# Mutating a nanobody against an HPt domain protein

The nanobody studied here covers two loops and the adjoining helix ends of an HPt domain-containing protein from Actinomycetes. This surface mixes acidic side chains with prolines, exposed backbone and an arginine. Every structure and binding outcome here comes from prediction, and nothing has been measured.

The target sequence, which may be one domain of the protein: MTEQPVHDAVAALWERFRPLVSSRIETLERFAEGDPRLGAGEAARAAHNLAGALGSYGRHDGSRTARRIEQALRADTPLPEAWLRNEVARLRAEVQ

The starting nanobody: EVQLVESGGGLVQAGGSLRLSCVASGITISDLVMAWYRQPPGNERDWVATIGIGGTFYADSVKGRFTVSRDNAKNTLYLQMNSLEPEDTATYYCWDRGRRIWGQGTLVTVSS

Structure prediction before any mutation:
């Protein structure tokens, strides 16, 4: 591919930051389970950071899912708990 | 209208047991993240216990003595409090995370 050097650089960045991405998804997983040590604000910040980072690493489906999660966590409307669990599971799958 | 109504508070001797109930109306609690908080006289509300979809969580001060549970058929959240101590004296509140709503509270007084 004529874009091979750019693709390789993005892949290398992804592998370097994969542990941080995984840690932030774990934060969302624990929040979705009801972990009281995590507030909605902290979960929203994790989702926000994930949306930006995944977009930068070329993980656009994961970035969109993280943005939906952030929006739900910041909304004034009731948080749909089952939906949140499903979206976090989707996010984990999309970053594989 | 969504309401959470706590009951079961009262005066109990140290070492005794008490079970609090939180009856929900206007919502179904079976898949909600819900919690108990308590407010000791003259203090802020402190977290006590949480029941999530897959598990339960407890403050260190109550772990091993308190158990949170729910009965989906009765749409009721419970807090079983054993080995009560005077420092457990507080108004206990039920809370629903998703809607950010509180009950009115039920007073527990533990005498020495």

Residues are numbered sequentially along each chain, without an antibody numbering scheme. CDR1, CDR2 and CDR3 are the nanobody's variable loops. Each mutation is made on the working design, the best one so far, and is carried forward only if it ranks higher.

1. What happens on mutating the binder's Asp31 to Trp in CDR1? The design ranks far lower than the start. Asp31 only grazes target Glu81 and Ala82, yet with Trp the nanobody cannot be placed reliably on the target. A bulky ring may fit poorly at this edge of the interface, or the lost charge may matter.

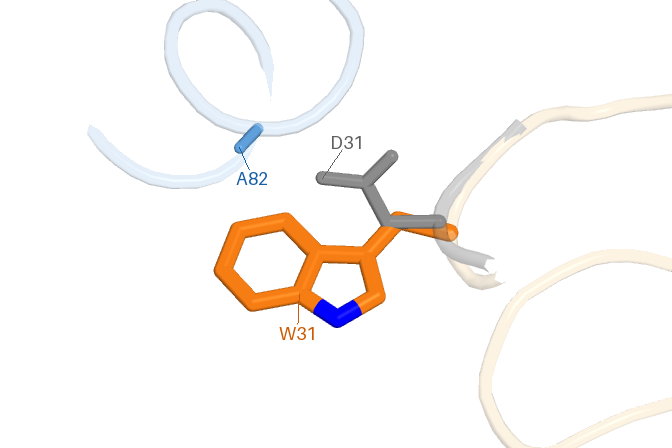
Asp31 to Trp is laid onto the earlier design's pose near target Ala82, with the old side chain gray, the new one orange and the target blue. Dashes in these pictures mark polar contacts in a single prediction; the text counts only contacts that most of the models share.

2. How does Val33 to Ala, also in CDR1, fare? Predicted affinity is much lower. Val33 rests against target Gly34 and Glu81, bridging two segments of the site, while the Ala design has no dependable binding position. Removing two methyl groups probably leaves a gap between the proteins.

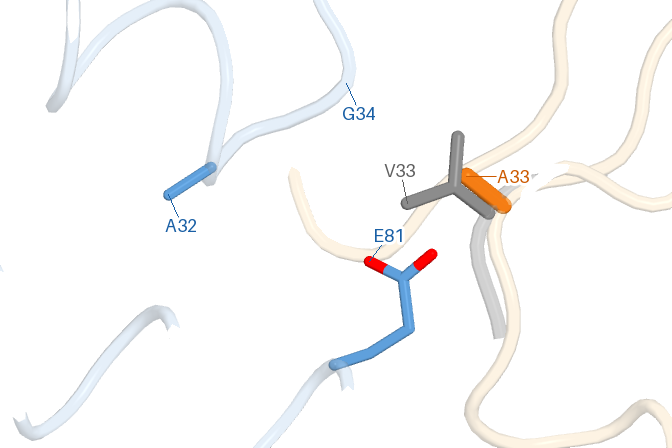
Val33 to Ala is shown with target Ala32, Gly34 and Glu81.

3. What comes of Asp31 to Tyr in CDR1? This design is expected to be a far weaker binder. The light contact with target Glu81 and Ala82 gives way to an uncertain complex. Both aromatic replacements add bulk and remove a negative charge, so these designs cannot separate the two possible causes.

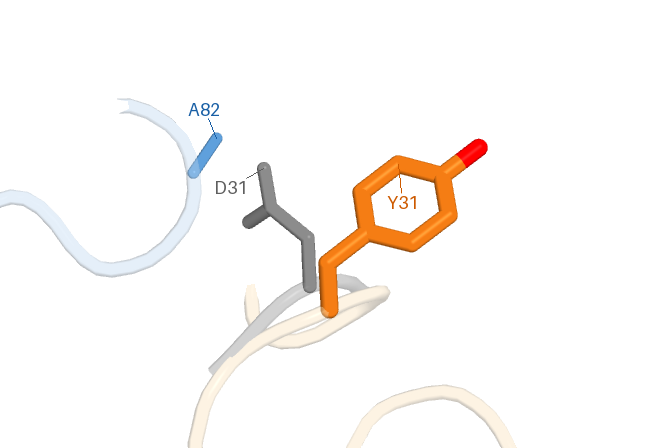
Asp31 to Tyr is overlaid on the earlier pose beside target Ala82.

4. What is the effect of Gly98 to Asp in CDR3? The nanobody is predicted to bind much more weakly. Gly98 makes a backbone-to-backbone hydrogen bond with target Leu79, and with Asp no trustworthy arrangement emerges. Glycine has no side chain and unusual backbone freedom, which may let the loop sit properly here.

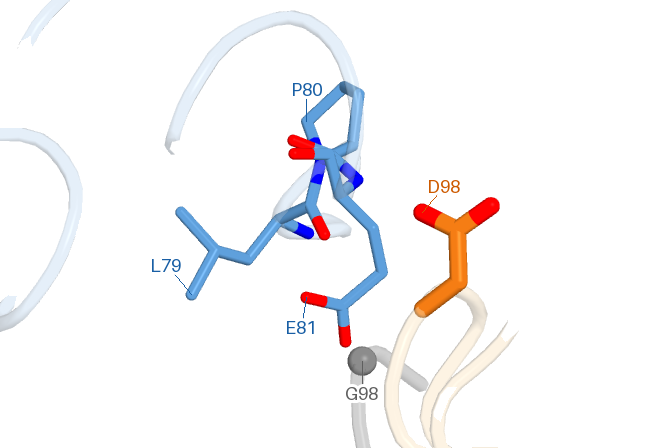
Gly98 to Asp appears with target Leu79, Pro80 and Glu81.

5. Where does Ile53 to Leu, in CDR2, rank? It falls far below the working design. Ile53 lies against target Glu81 and Arg85, but the Leu design's position is unresolved. The two side chains are equal in size and differ in branching, so shape may matter, though the contacts do not explain so large a drop.

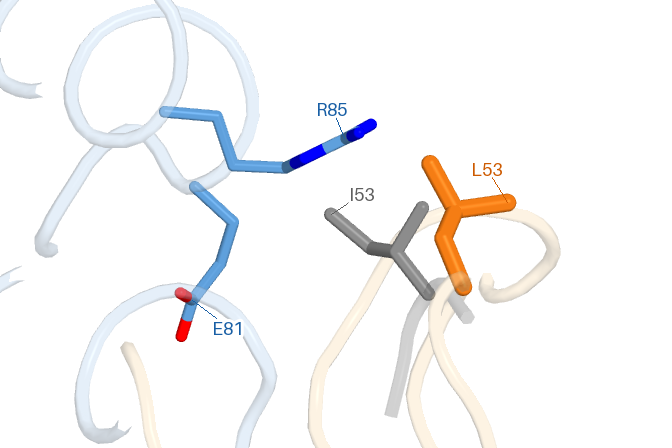
Ile53 to Leu is superimposed on the earlier pose near target Glu81 and Arg85.

6. What does Phe57 to Ser do in CDR2? It lowers predicted affinity sharply. The Phe ring covers target Gly34, Asp35 and Pro36, whereas the Ser design settles into no convincing complex. Aromatic rings pack well on proline and flat peptide bonds, and a small polar side chain probably cannot replace that surface.

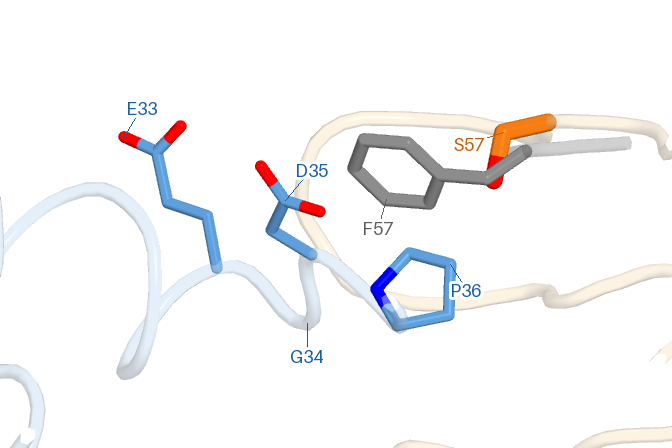
Phe57 to Ser is seen beside target Glu33, Gly34, Asp35 and Pro36.

7. How does the design respond to Arg97 to Lys in CDR3? It ranks much lower. Arg97 presses against target Phe31, hydrogen-bonds to its backbone and forms a salt bridge with target Glu81. Lys keeps the charge but leaves the placement in doubt, suggesting that arginine's reach and flat, hydrogen-bonding guanidinium group matter too.

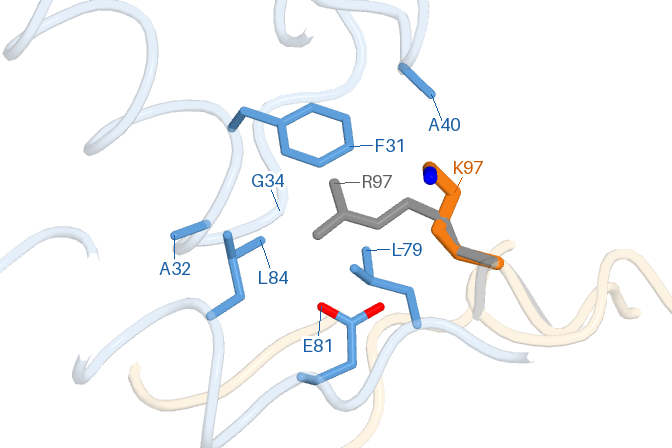
Arg97 to Lys is laid onto the earlier pose among target residues including Phe31, Leu79 and Glu81.

8. What follows from Val33 to Tyr in CDR1? A much weaker binder is expected. Valine's fit against target Gly34 and Glu81 is replaced by a complex too uncertain to interpret. Since Ala also fares badly, the space seems suited to a side chain near valine's size.

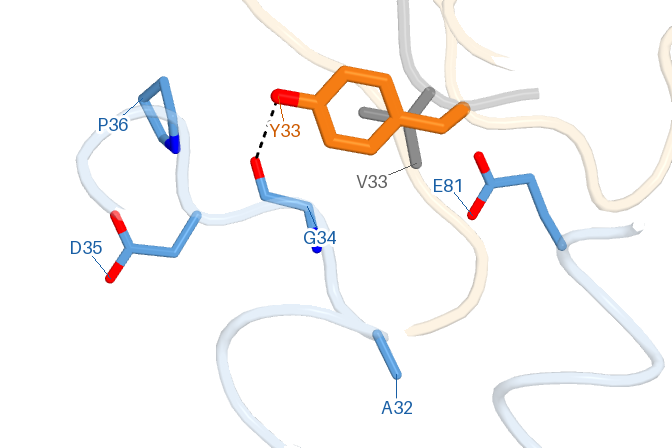
Val33 to Tyr is drawn with target residues including Gly34, Pro36 and Glu81.

9. What about Arg97 to Ser in CDR3? Predicted affinity is far lower. Ser is short and neutral, so it is unlikely to reproduce arginine's links to target Phe31 and Glu81, and no reliable binding mode is found. Together with Lys, it points to a need for arginine's particular combination of length, shape and charge.

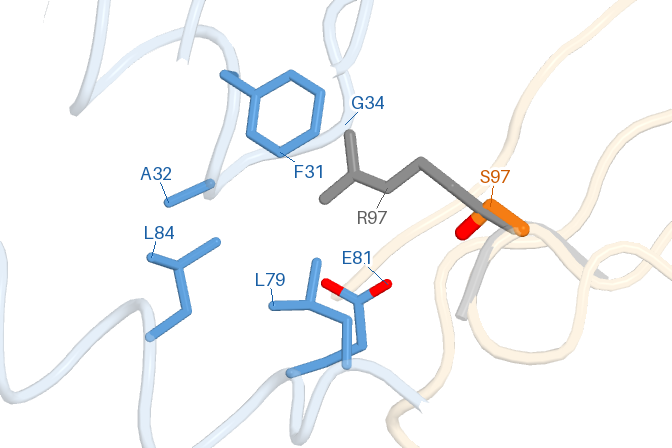
Arg97 to Ser is overlaid on the earlier pose with target residues including Phe31, Glu81 and Leu84.

10. How does Gly52 to Arg in CDR2 compare with the working design? It is predicted to bind far more weakly. Gly52 just brushes target Glu33, and with Arg the nanobody has no well-defined position. Although an acidic partner is nearby, there may be no room for a long side chain here.

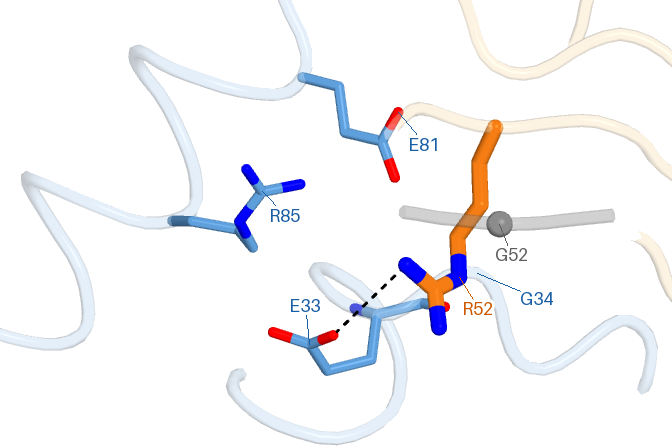
Gly52 to Arg is shown with target Glu33, Gly34, Glu81 and Arg85.

11. What comes of Gly54 to Arg in the same loop? The design ranks higher and becomes the working design. Gly54 has no consistent contact, whereas Arg54 lies against target Glu33 and forms a salt bridge with it. Binder Asp31 also gains a backbone hydrogen bond to target Arg85. The improvement plausibly comes from extending the interface over the acidic side chain.

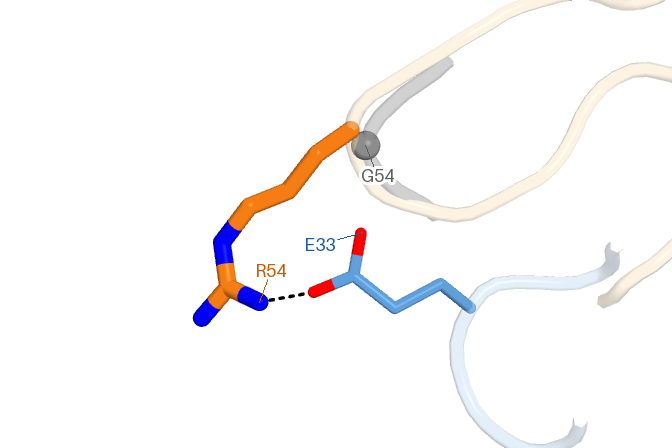
Gly54 to Arg appears beside target Glu33.

12. What is the effect of Arg100 to Gln in CDR3? Predicted affinity is about the same, and Arg100 stays. Arg hydrogen-bonds to the backbone of target Asp76, while Gln makes no lasting contact with the target. That bond therefore seems to contribute little, perhaps because water can replace it.

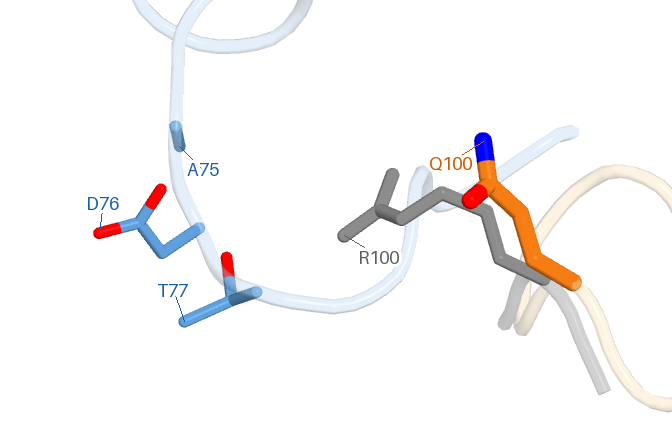
Arg100 to Gln is seen with target Ala75, Asp76 and Thr77.

13. Where does Arg54 to His, in CDR2, rank? It comes out roughly level with the working design, which keeps Arg54. His still leans on target Glu33, with a hydrogen bond in place of the salt bridge. Packing and a polar contact appear to be enough here, even without a full positive charge.

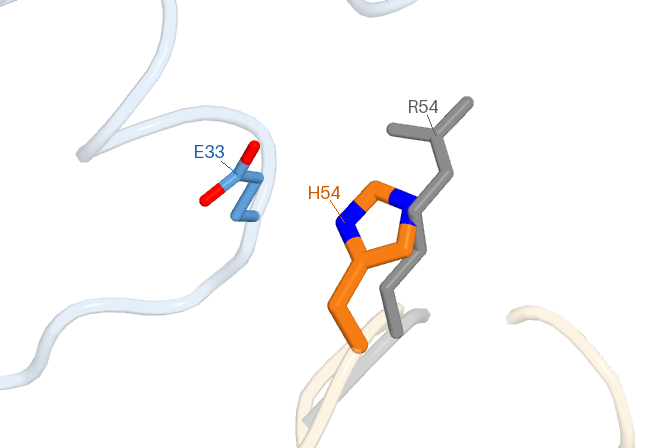
Arg54 to His is drawn next to target Glu33.

14. What does Gly98 to Tyr do in CDR3? The result is expected to be a much weaker binder. Glycine's backbone pairs with that of target Leu79, but the Tyr design cannot be positioned with confidence. An acidic and an aromatic replacement both fare poorly, suggesting that the problem is the loss of glycine itself.

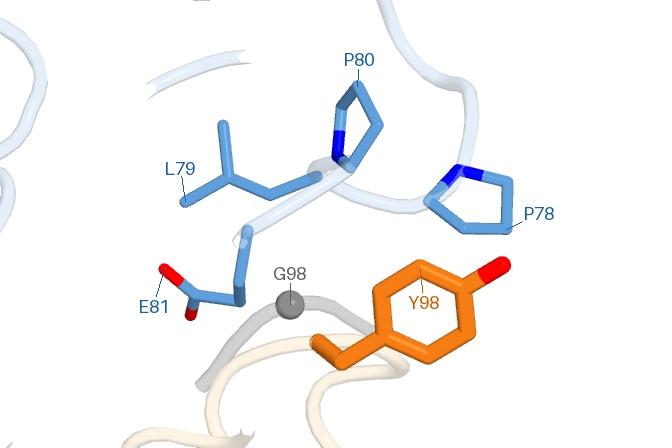
Gly98 to Tyr is shown with target Pro78, Leu79, Pro80 and Glu81.

15. How does Val33 to Asn fare in CDR1? It ranks far lower. Asn keeps the packing against target Gly34 and Glu81, and adds hydrogen bonds to Glu81 and the backbone of target Ala32. The contacts alone do not explain the drop. Burying a polar amide may cost more in lost hydration than the new bonds repay.

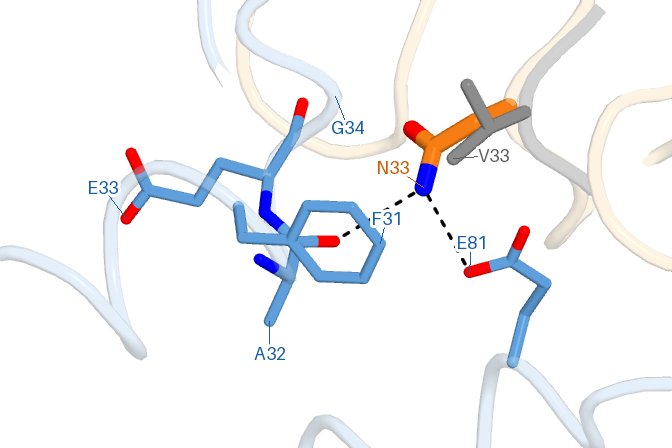
Val33 to Asn appears among target residues including Ala32, Gly34 and Glu81.

16. What follows from Ile53 to Tyr in CDR2? The nanobody is predicted to bind more tightly, so Tyr53 joins Arg54 in the working design. Both Ile and Tyr rest on target Arg85, and binder Arg54 loses its salt bridge with target Glu33, so the contacts offer no clear reason for the gain. A flat ring may suit the arginine better than the branched Ile or Leu does.

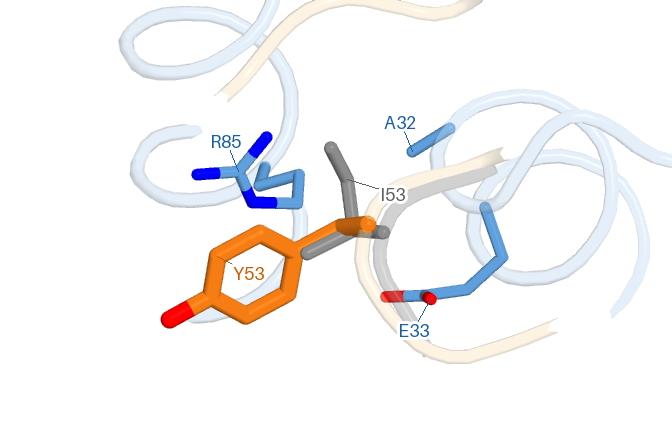
Ile53 to Tyr is seen with target Ala32, Glu33 and Arg85.

17. What happens with Val33 to Pro in CDR1? Predicted affinity drops steeply. Pro still touches target Gly34 and Glu81. Elsewhere, binder Leu32 gains packing against target Glu81 and binder Tyr53 gains a backbone hydrogen bond to target Glu33, while binder Arg100 loses its bond to target Asp76. These exchanges do not account for the drop, but proline's rigid ring and missing backbone NH may strain the nanobody locally.

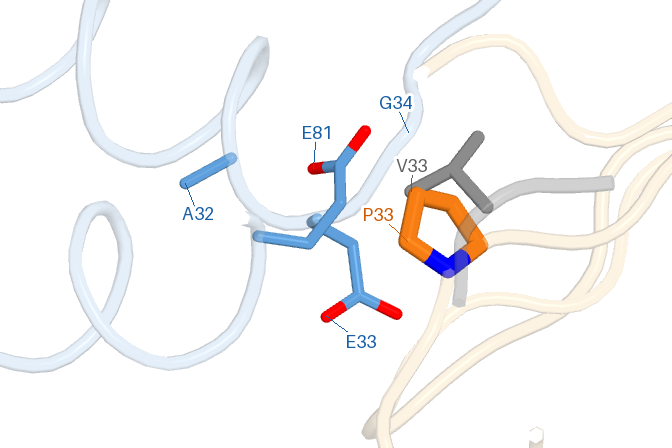
Val33 to Pro is drawn with target Ala32, Glu33, Gly34 and Glu81.

18. How does Thr50 to Tyr in CDR2 compare with the working design? It ranks lower. Thr50 only skims target Gly34 and Pro36, whereas Tyr sits against Pro36. Binder Trp47 and Phe57 already contact that proline, so another ring may crowd them.

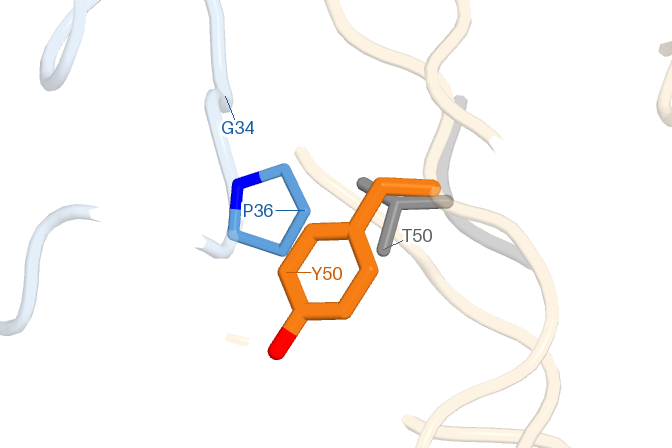
Thr50 to Tyr is shown beside target Gly34 and Pro36.

19. What about Gly98 to Arg in CDR3? The design is predicted to bind much more weakly. Arg retains the backbone hydrogen bond with target Leu79 and adds packing against target Pro78 and Leu79, while binder Arg100 loses its bond to target Asp76. That bond seems dispensable in the Gln100 design, so the likelier cause is again the loss of glycine's small size or flexibility.

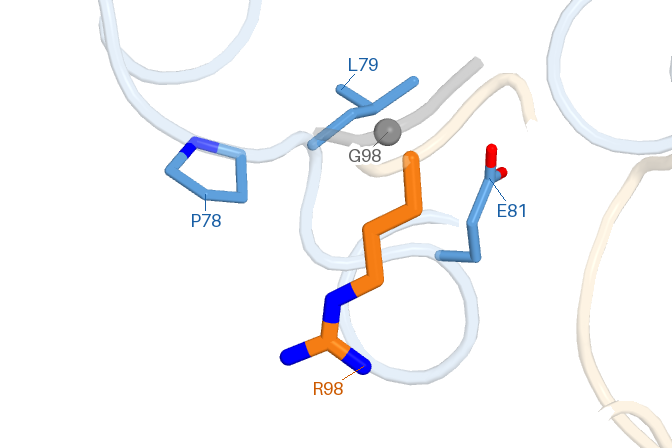
Gly98 to Arg appears with target Pro78, Leu79 and Glu81.

The best design overall carries Gly54 to Arg and Ile53 to Tyr. It ranks far higher than the start, and its interface is predicted with moderate confidence.

Its sequence: EVQLVESGGGLVQAGGSLRLSCVASGITISDLVMAWYRQPPGNERDWVATIGYRGTFYADSVKGRFTVSRDNAKNTLYLQMNSLEPEDTATYYCWDRGRRIWGQGTLVTVSS

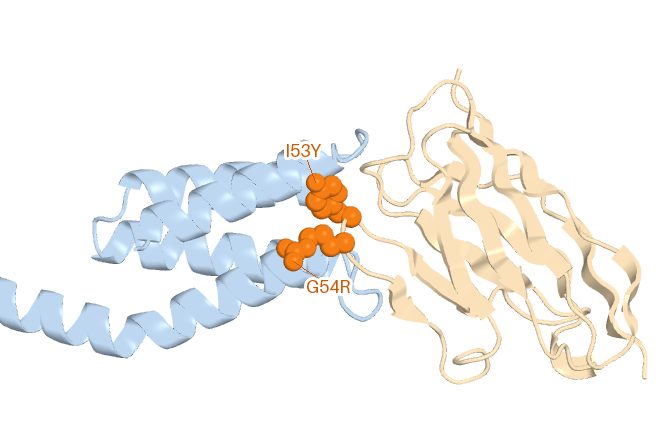
The whole final complex is shown with the target pale blue, the binder pale orange and the side chains that differ from the start, Tyr53 and Arg54, as orange spheres.

For this target, the predictions favor a CDR3 that engages exposed backbone. Binder Arg97 bonds to the backbone of target Phe31 and pairs with target Glu81, and neither Lys nor Ser can stand in for it. Binder Gly98 bonds to the backbone of target Leu79 and is favored over every replacement tried. Binder Arg99, which is untested, rests on target Pro78, while position 100 tolerates Gln.

Across the other loops, the predictions favor a compact, hydrophobic Val33 against target Gly34 and Glu81, and an aromatic Phe57 over target Gly34 through Pro36, where the untested framework residue Trp47 also meets the proline. They favor a Tyr ring at binder position 53 against target Arg85, and a polar side chain at position 54, Arg or His, that reaches target Glu33. Binder Asp31, which forms a salt bridge with target Arg85 in the final design, is preferred to Trp or Tyr.

The predictions argue against large rings at binder positions 31 and 50, Arg in place of Gly52, Leu at 53, Ser at 57, added side chains at 98, and smaller, larger, polar or proline replacements for Val33. Extra contacts alone are a poor guide on this surface, since several designs that add them still rank lower.